# Designing a minibinder against a Novosphingobium N-acetyltransferase domain-containing protein

The target was an N-acetyltransferase domain-containing protein from Novosphingobium.

Target sequence: MFIRSERLFLRPAWPEDRAELHDLTHDEAIAHDWTVMPQALRHPRFVITRPDLHGAEGGAPMIGTVGFTDCDRADCGGPDSQGDAELGIWIASGHRSRGYATEAARAALTLARTLGHCRVLASQFVDSPASARVLSRLGFIPAGPARLRHSAAQGRFGMVVPHALVLCPPVSGPADPADPAMLRRAA

Starting minibinder sequence: MSRLQKDQLDFLKYKVKKLVKEKGKTYEEAYDMVKERVESYFGSLSEESKEVFKELLKILEEEFQ

Computed backbone of the complex, before any changes:
């Protein structure tokens, strides 16, 4: 699946992207899962690219990742979270503070609603005020107390606050439809 | 061509070029590999999406011939 937002092109990782993705994220689990593991149709994973920025070889540079994982085995939402997707967002340090995380996540969440997800979970790392702001802008609400969670990228535990977003709320006012450009699917 | 379709085409062009430069493939071999990868998704695509990718692959083939 492919998504074009205002500034971003979201695409699946291909097996050939593994080295570049590893260099970008410094996260072996992301590089492996996104290039080697089968893509679940209801839990898409994207590389975030800037198509208006061309490298010397003409490719749109990778600037981050956004995607969903199955919450069945993650301690991300409490005892009643089985079957929910967890949103993960990461932007490379040279590209932060430009609204890319929020833009990419809105595009991914619009797709998640189309795929039939009613609730999406996220983890807010307590040492990251920027992640709290991004989740707040997206409409996520804290869903429990802070708890310890393993960070594969750092090989240690960090404290996170679980968050949730309801995607199929009751109709109770003016709808704020997703950006039309973010709803297009091209195979 | 929409912005999305232009980005998709540019992505496919980039993958062909990368296979040639970094993996030592000929352009014909690289095109065939990219085409096979795209076609592996057809079973899960709408008819509209399949038609878009068939056109993109045709454009891609002409670019490298």

All structures and all changes in binding described here were computed, and none was measured.

## Contacts around the target's Arg4 and Trp14

According to the model, Arg3Phe/Lys21Arg/Val38Ala likely diminished binding greatly relative to the starting design, which served as the first reference. In the binder's first helix, Arg3 had hydrogen-bonded to the backbone of target Glu6, although it lay near the like charge of target Arg4. Phe3, whose side chain cannot donate such a bond, kept no stable contact. Arg21 only grazed target Glu57, with which Lys21 had formed a salt bridge. In the second helix, the small Ala38 scarcely reached target Trp14, though binder Tyr41 now packed there. Any of these losses could have contributed, and the replacements were discarded.

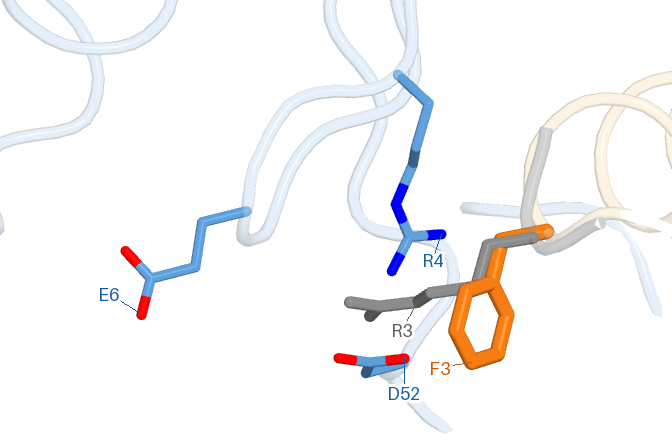
The Arg3Phe replacement near target Arg4, Glu6 and Asp52, with the old side chain in gray, the new one in orange and target residues in blue. The close-ups each come from a single predicted structure, whose polar contacts are dashed; the description keeps to bonds found in a majority of the models.

The Lys15Ser design was predicted to engage the target more strongly than the reference did. Lys15, in the first helix, had packed against target Trp14 and formed a salt bridge with Asp17, but it also brought a positive charge close to target Arg11. Serine kept only the Trp14 contact, and binder Leu12 and Val38 loosened their packing on that ring. Relief of the charge repulsion may have outweighed these losses. This design became the reference.

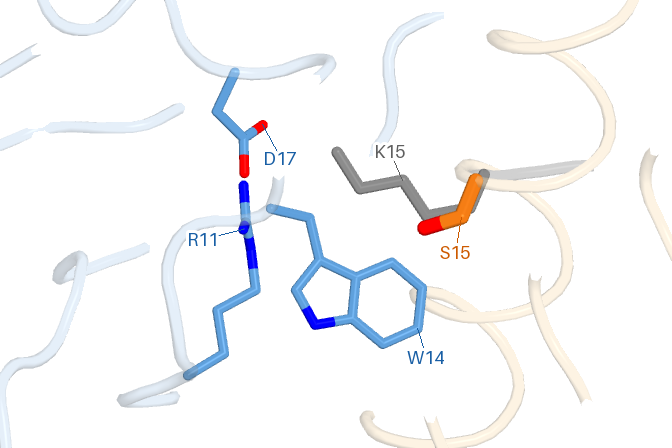
The Lys15Ser replacement beside target Arg11, Trp14 and Asp17.

Predicted affinity for the Leu4Val/Leu12Asn design fell sharply. The model could not place this binder reliably, so its contacts were unknown. In the reference, Leu4 had packed against target Phe2, Arg4 and Phe9, while Leu12 lay at the fringe of Trp14. Valine is shorter than leucine, asparagine is polar, and both are less suited to a helix, so either could have disturbed this face of the first helix. Neither was retained.

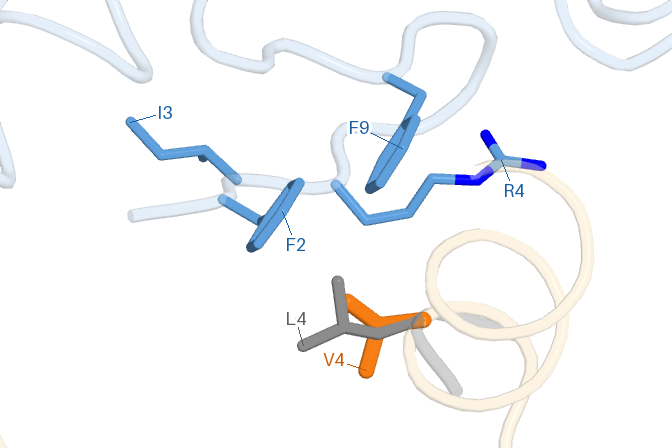
The Leu4Val replacement near target Phe2, Ile3, Arg4 and Phe9.

## The two helices at Trp14 and Glu16

The binder bearing Arg37Asn underperformed the reference by a wide margin in the predictions and was rejected. From the second helix, Arg37 had laid its long side chain against target Trp14 and formed a salt bridge with Glu16. No reliable complex emerged for the variant, but a short, neutral asparagine would be unlikely to fill both roles. Since this replacement came alone, the loss could be assigned to position 37.

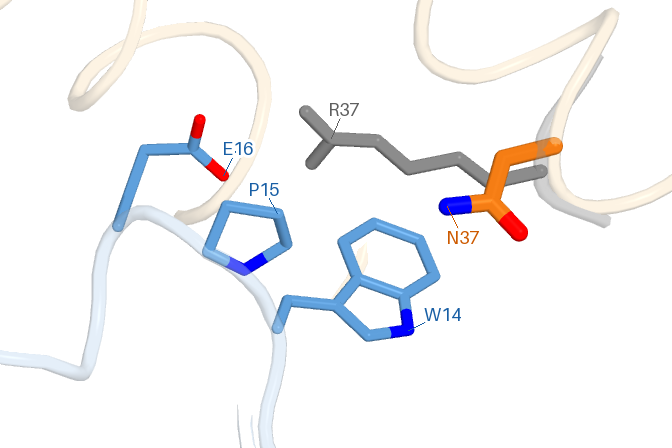
The Arg37Asn replacement near target Trp14, Pro15 and Glu16, with the variant superimposed on the earlier design's pose.

Leu12Val amounted to a downgrade in predicted binding. Leu12 had made only marginal contact with target Trp14, and the shorter valine had no lasting contact at all. Elsewhere, binder Lys18 lost a salt bridge with target Asp17, while binder Arg3 gained packing on target Arg4. Position 12 seemed to need enough length to reach the target, and leucine stayed in the reference.

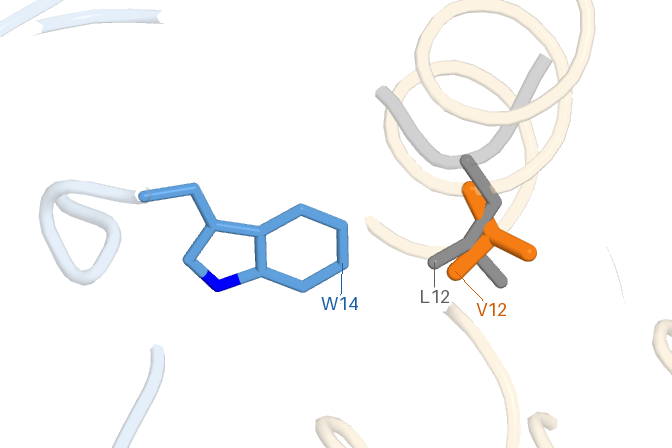
The Leu12Val replacement beside target Trp14.

The model indicated that Lys6Arg/Ser15Asn/Lys23Glu likely weakened binding severely. Position 6 did not engage the target with either side chain, and Asn15 packed on target Trp14 as serine had. Lys23, however, had rested against target Glu16, and Glu23 lost that contact, as might be expected between like charges. Binder Lys18 again lost its salt bridge with target Asp17, although Leu12 regained packing on Trp14. The charge reversal was a plausible but unisolated cause, and the design was set aside.

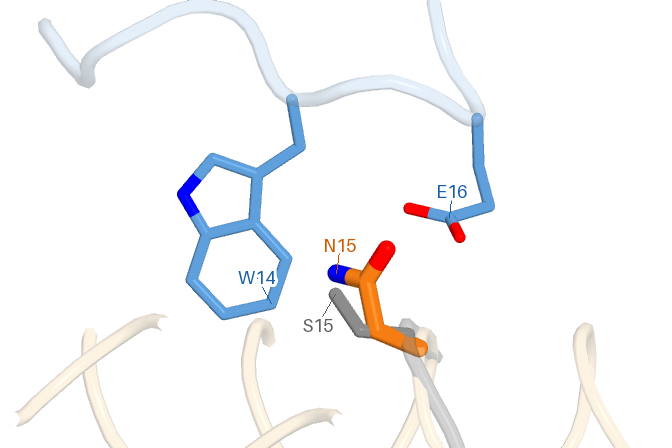
The Ser15Asn replacement near target Trp14 and Glu16.

## The Glu57 loop and the Phe2 patch

In the model, the Tyr14Ser/Lys17Arg/Leu19Ile design bound more strongly than the reference. Binder Tyr14 had packed on Gly59 in a target loop, whereas the smaller Ser14 lay against Glu57. Lys17 had made no persistent contact, but Arg17 packed on Glu57 and hydrogen-bonded to its backbone. Ile19 preserved leucine's contact with target Glu16.

Neighboring binder residues also adjusted. Leu12 packed on target Trp14, and Lys18 gained packing on Ala56 while losing a hydrogen bond to the Glu16 backbone and approaching the like charge of Arg11. A closer fit along the loop may explain the gain, though no single replacement could be credited. All three passed into the new reference.

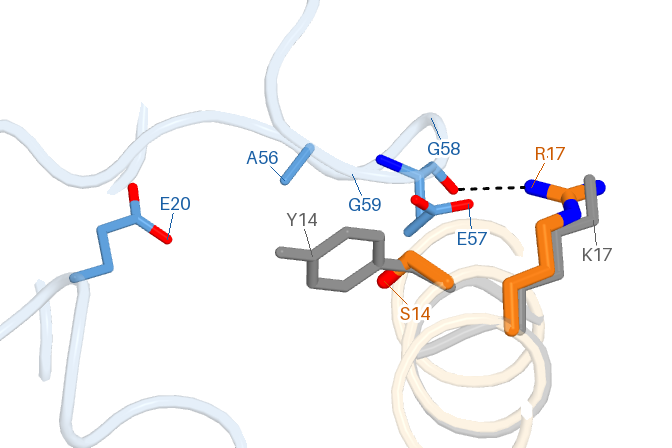
The Tyr14Ser and Lys17Arg replacements near target Glu20 and the loop from Ala56 to Gly59.

Computed affinity went down for the Leu4Glu/Phe53Lys design. Glu4 kept contact with target Arg4 but lost the packing that leucine had made on Phe2 and Phe9. In the third helix, Lys53 gave up phenylalanine's contact with Phe2. Binder Phe42 picked up contact with that ring, but Lys18 lost its salt bridge with target Asp17 and Tyr41 its hydrogen bond to Trp14. Charged side chains appeared to be poor partners for this aromatic patch, and the reference was unchanged.

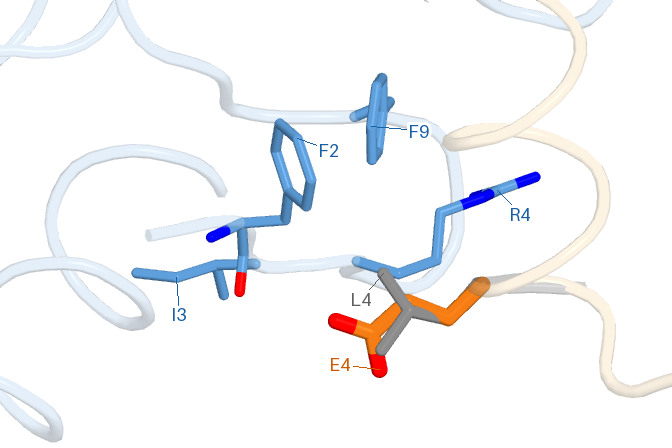
The Leu4Glu replacement near target Phe2, Ile3, Arg4 and Phe9.

## The Glu16 edge

The binder carrying Glu22Gln/Leu45Asn was predicted to perform much like the reference. Glu22 had only brushed target Glu16, whereas the neutral Gln22 packed against it and hydrogen-bonded to its backbone. Position 45, in a binder loop, remained out of steady contact. The added interactions brought no evident net benefit, and the pair was not adopted.

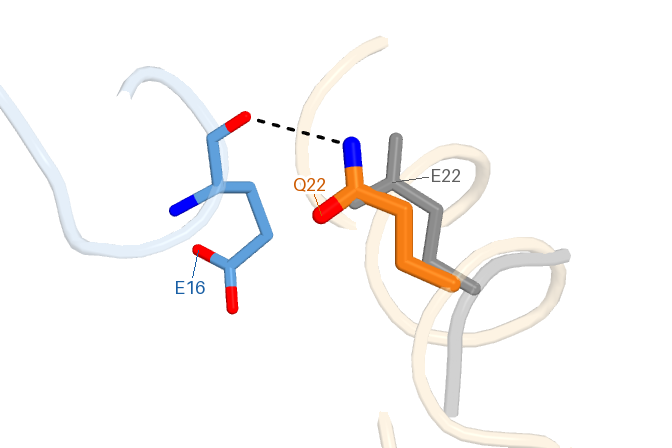
The Glu22Gln replacement beside target Glu16.

Arg37Ile/Leu45Arg represented a major downgrade in modelled binding and was dropped. The variant had no dependable docked structure. In the reference, Arg37 had packed on target Trp14 and Pro15 and paired with Glu16, while Leu45 had no stable contact. Isoleucine offers a nonpolar surface but lacks the reach and charge of arginine. The result agreed with that for Arg37Asn, although an effect of Arg45 could not be excluded.

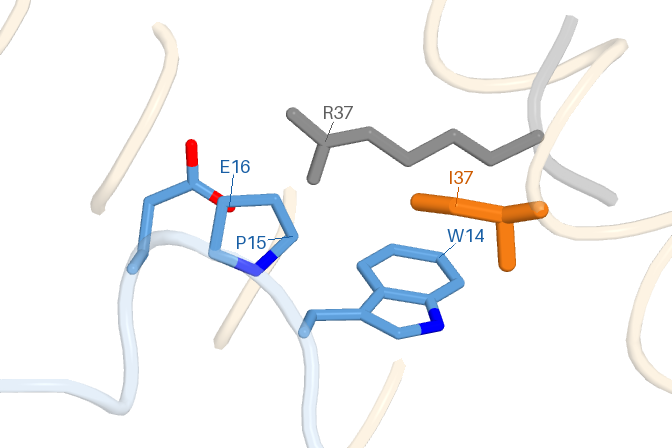
The Arg37Ile replacement near target Trp14, Pro15 and Glu16, with the variant overlaid on the earlier design's pose.

## The middle of the first helix

By the model's account, Phe11Trp/Phe53Thr likely reduced binding. Trp11 retained phenylalanine's contacts with target Phe2, Arg11 and Trp14 and extended to Pro12. Thr53, however, lost contact with Phe2, and binder Lys18 no longer packed on target Ala56. Both designs that removed Phe53 had thus declined, which suggested a role for its ring, but each carried a second replacement. Both phenylalanines were kept.

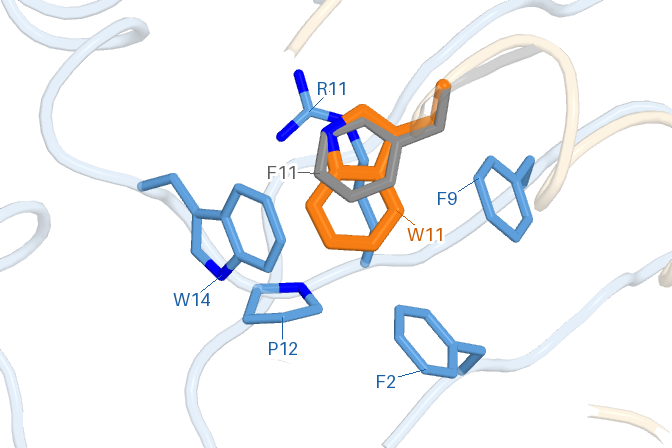
The Phe11Trp replacement among target Phe2, Phe9, Arg11, Pro12 and Trp14.

The Asp10Asn/Leu12Phe design was computed to engage the target more tightly than the reference did. Asp10 had lacked a stable contact, whereas Asn10 hydrogen-bonded to the backbone of target Gly58. Leu12 had packed only on target Trp14, while the larger Phe12 reached Phe2 as well. Binder Arg3 also gained packing on target Arg4. An aromatic ring spanning this nonpolar surface would fit the earlier decline with valine, but the two replacements were not separated. Together they defined the new reference.

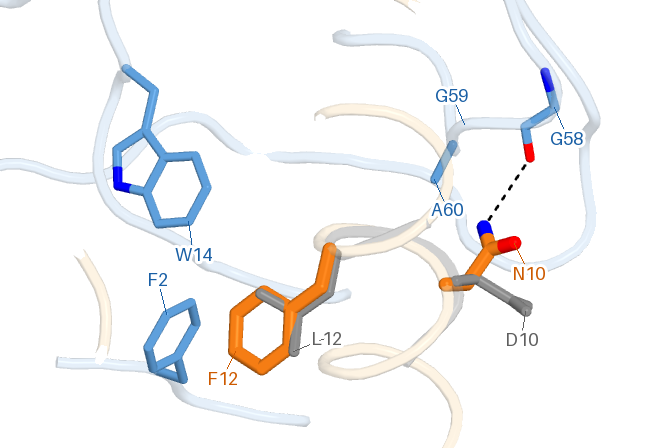
The Leu12Phe and Asp10Asn replacements near target Phe2, Trp14, Gly58, Gly59 and Ala60.

Predicted affinity stayed about the same with Arg17Lys. Lysine still packed on target Glu57 but lost the hydrogen bond to its backbone. That bond therefore seemed dispensable in this background, where either long, basic side chain served. The reference kept arginine.

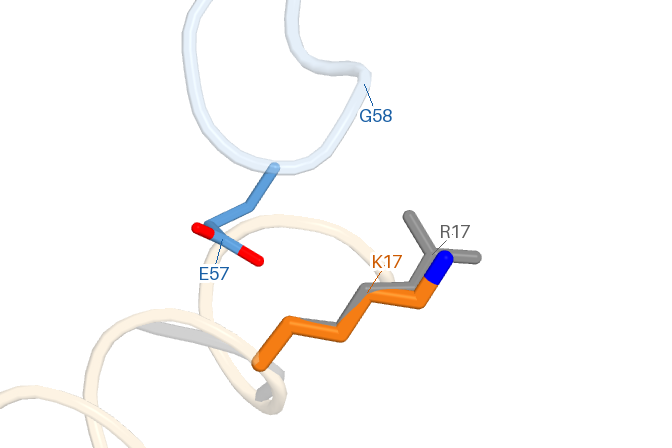
The Arg17Lys replacement beside target Glu57 and Gly58.

The binder with Asn10Glu/Ser46Ala roughly matched the reference in the predictions. Glu10 lost the hydrogen bond to target Gly58 and made only glancing contact, while loop position 46 had no steady contact in either form. This bond to the target loop also appeared to matter little, and neither replacement was carried forward.

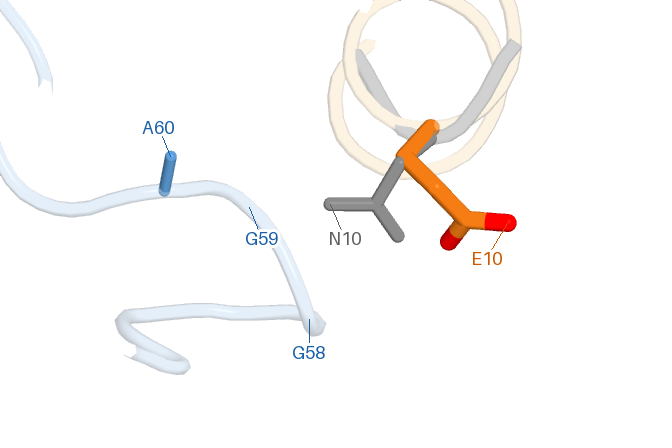
The Asn10Glu replacement near target Gly58, Gly59 and Ala60.

## The second helix over Trp14

Tyr41Leu was an essentially neutral replacement for predicted binding. Tyr41 had packed on target Phe2 and hydrogen-bonded to Trp14. Leucine lost the bond and hardly touched Phe2, and binder Val38 ceased to pack on Trp14. The contacts did not explain why these losses were tolerated. Tyrosine remained in the reference.

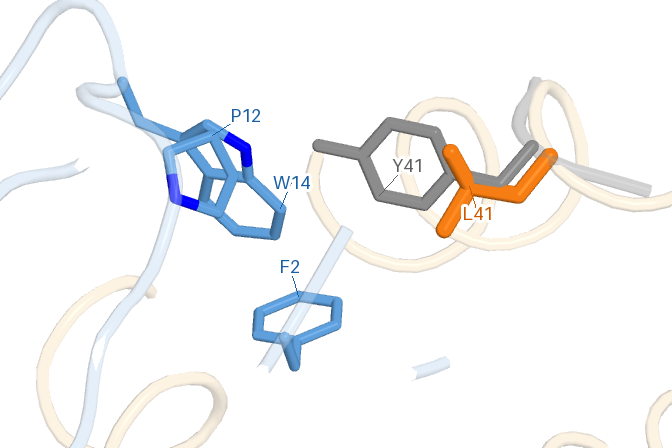
The Tyr41Leu replacement near target Phe2, Pro12 and Trp14.

The model suggested that Arg17Lys/Val34Tyr likely diminished binding greatly. Lys17 again kept only its packing on target Glu57. Tyr34 packed on target Trp14, as valine had, and added a hydrogen bond to it, while binder Phe42 also gained contact there. However, binder Phe12 and Ser15 lost their packing on Trp14, and Tyr41 lost Phe2. Because Arg17Lys alone had been neutral, the decline pointed to Tyr34, whose bulk may have crowded the first helix away from Trp14. The design was rejected.

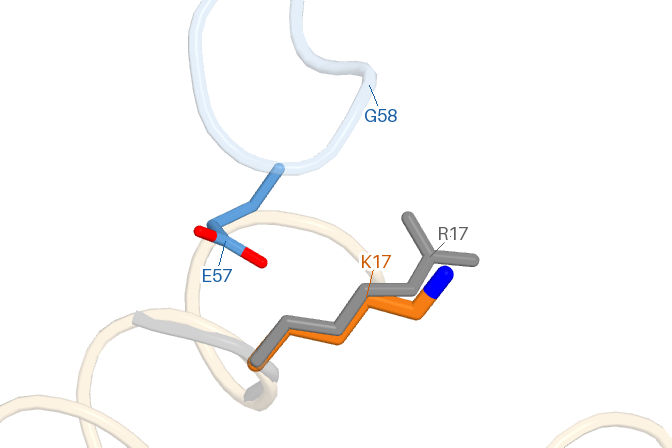
The Arg17Lys replacement, made here alongside Val34Tyr, near target Glu57 and Gly58.

## The interface as a whole

The best design carried Asp10Asn/Leu12Phe/Tyr14Ser/Lys15Ser/Lys17Arg/Leu19Ile, all in the first helix. It was predicted to bind far better than the starting design, and its interface was modelled with confidence.

Final sequence: MSRLQKDQLNFFKSSVRKIVKEKGKTYEEAYDMVKERVESYFGSLSEESKEVFKELLKILEEEFQ

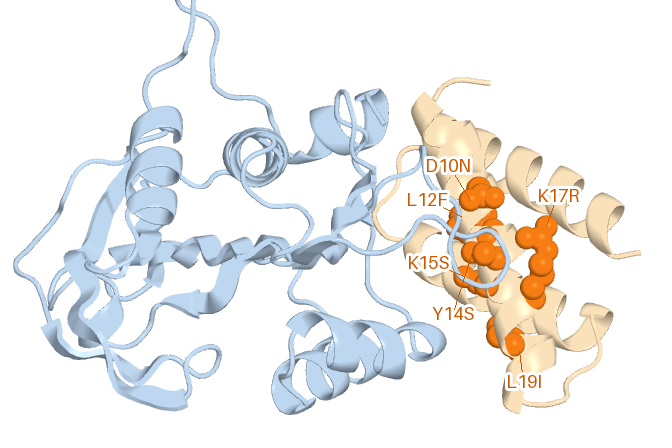
The whole final complex, with the target in pale blue, the binder in pale orange and the side chains that differ from the start as orange spheres.

The predictions favored nonpolar cover over the target's Phe2, Phe9 and Trp14. Binder Leu4, Phe11, Phe12 and Phe53 supplied much of it, with the compact Val34 and Val38 against Trp14. The long, basic Arg37 had the clearest individual support, joining packing on Trp14 to a salt bridge with Glu16. At position 15, a small, neutral serine was preferred to lysine.

Around this center, binder Asp7, Lys21 and Lys23 formed salt bridges with target Arg4, Glu57 and Glu16, respectively, although none was tested alone. Ser14 and a basic residue at position 17 lay along the Glu57 loop. Positions 10, 17, 22 and 41 tolerated the replacements tried, and their hydrogen bonds made little predicted difference.

The predictions disfavored a shorter, uncharged side chain at position 37, a smaller one at 12, lysine at 15 and a bulky ring at 34. With less certainty, because the replacements came in combination, they also argued against shortened or charged residues on the Phe2 patch and an acidic residue at position 23 facing target Glu16.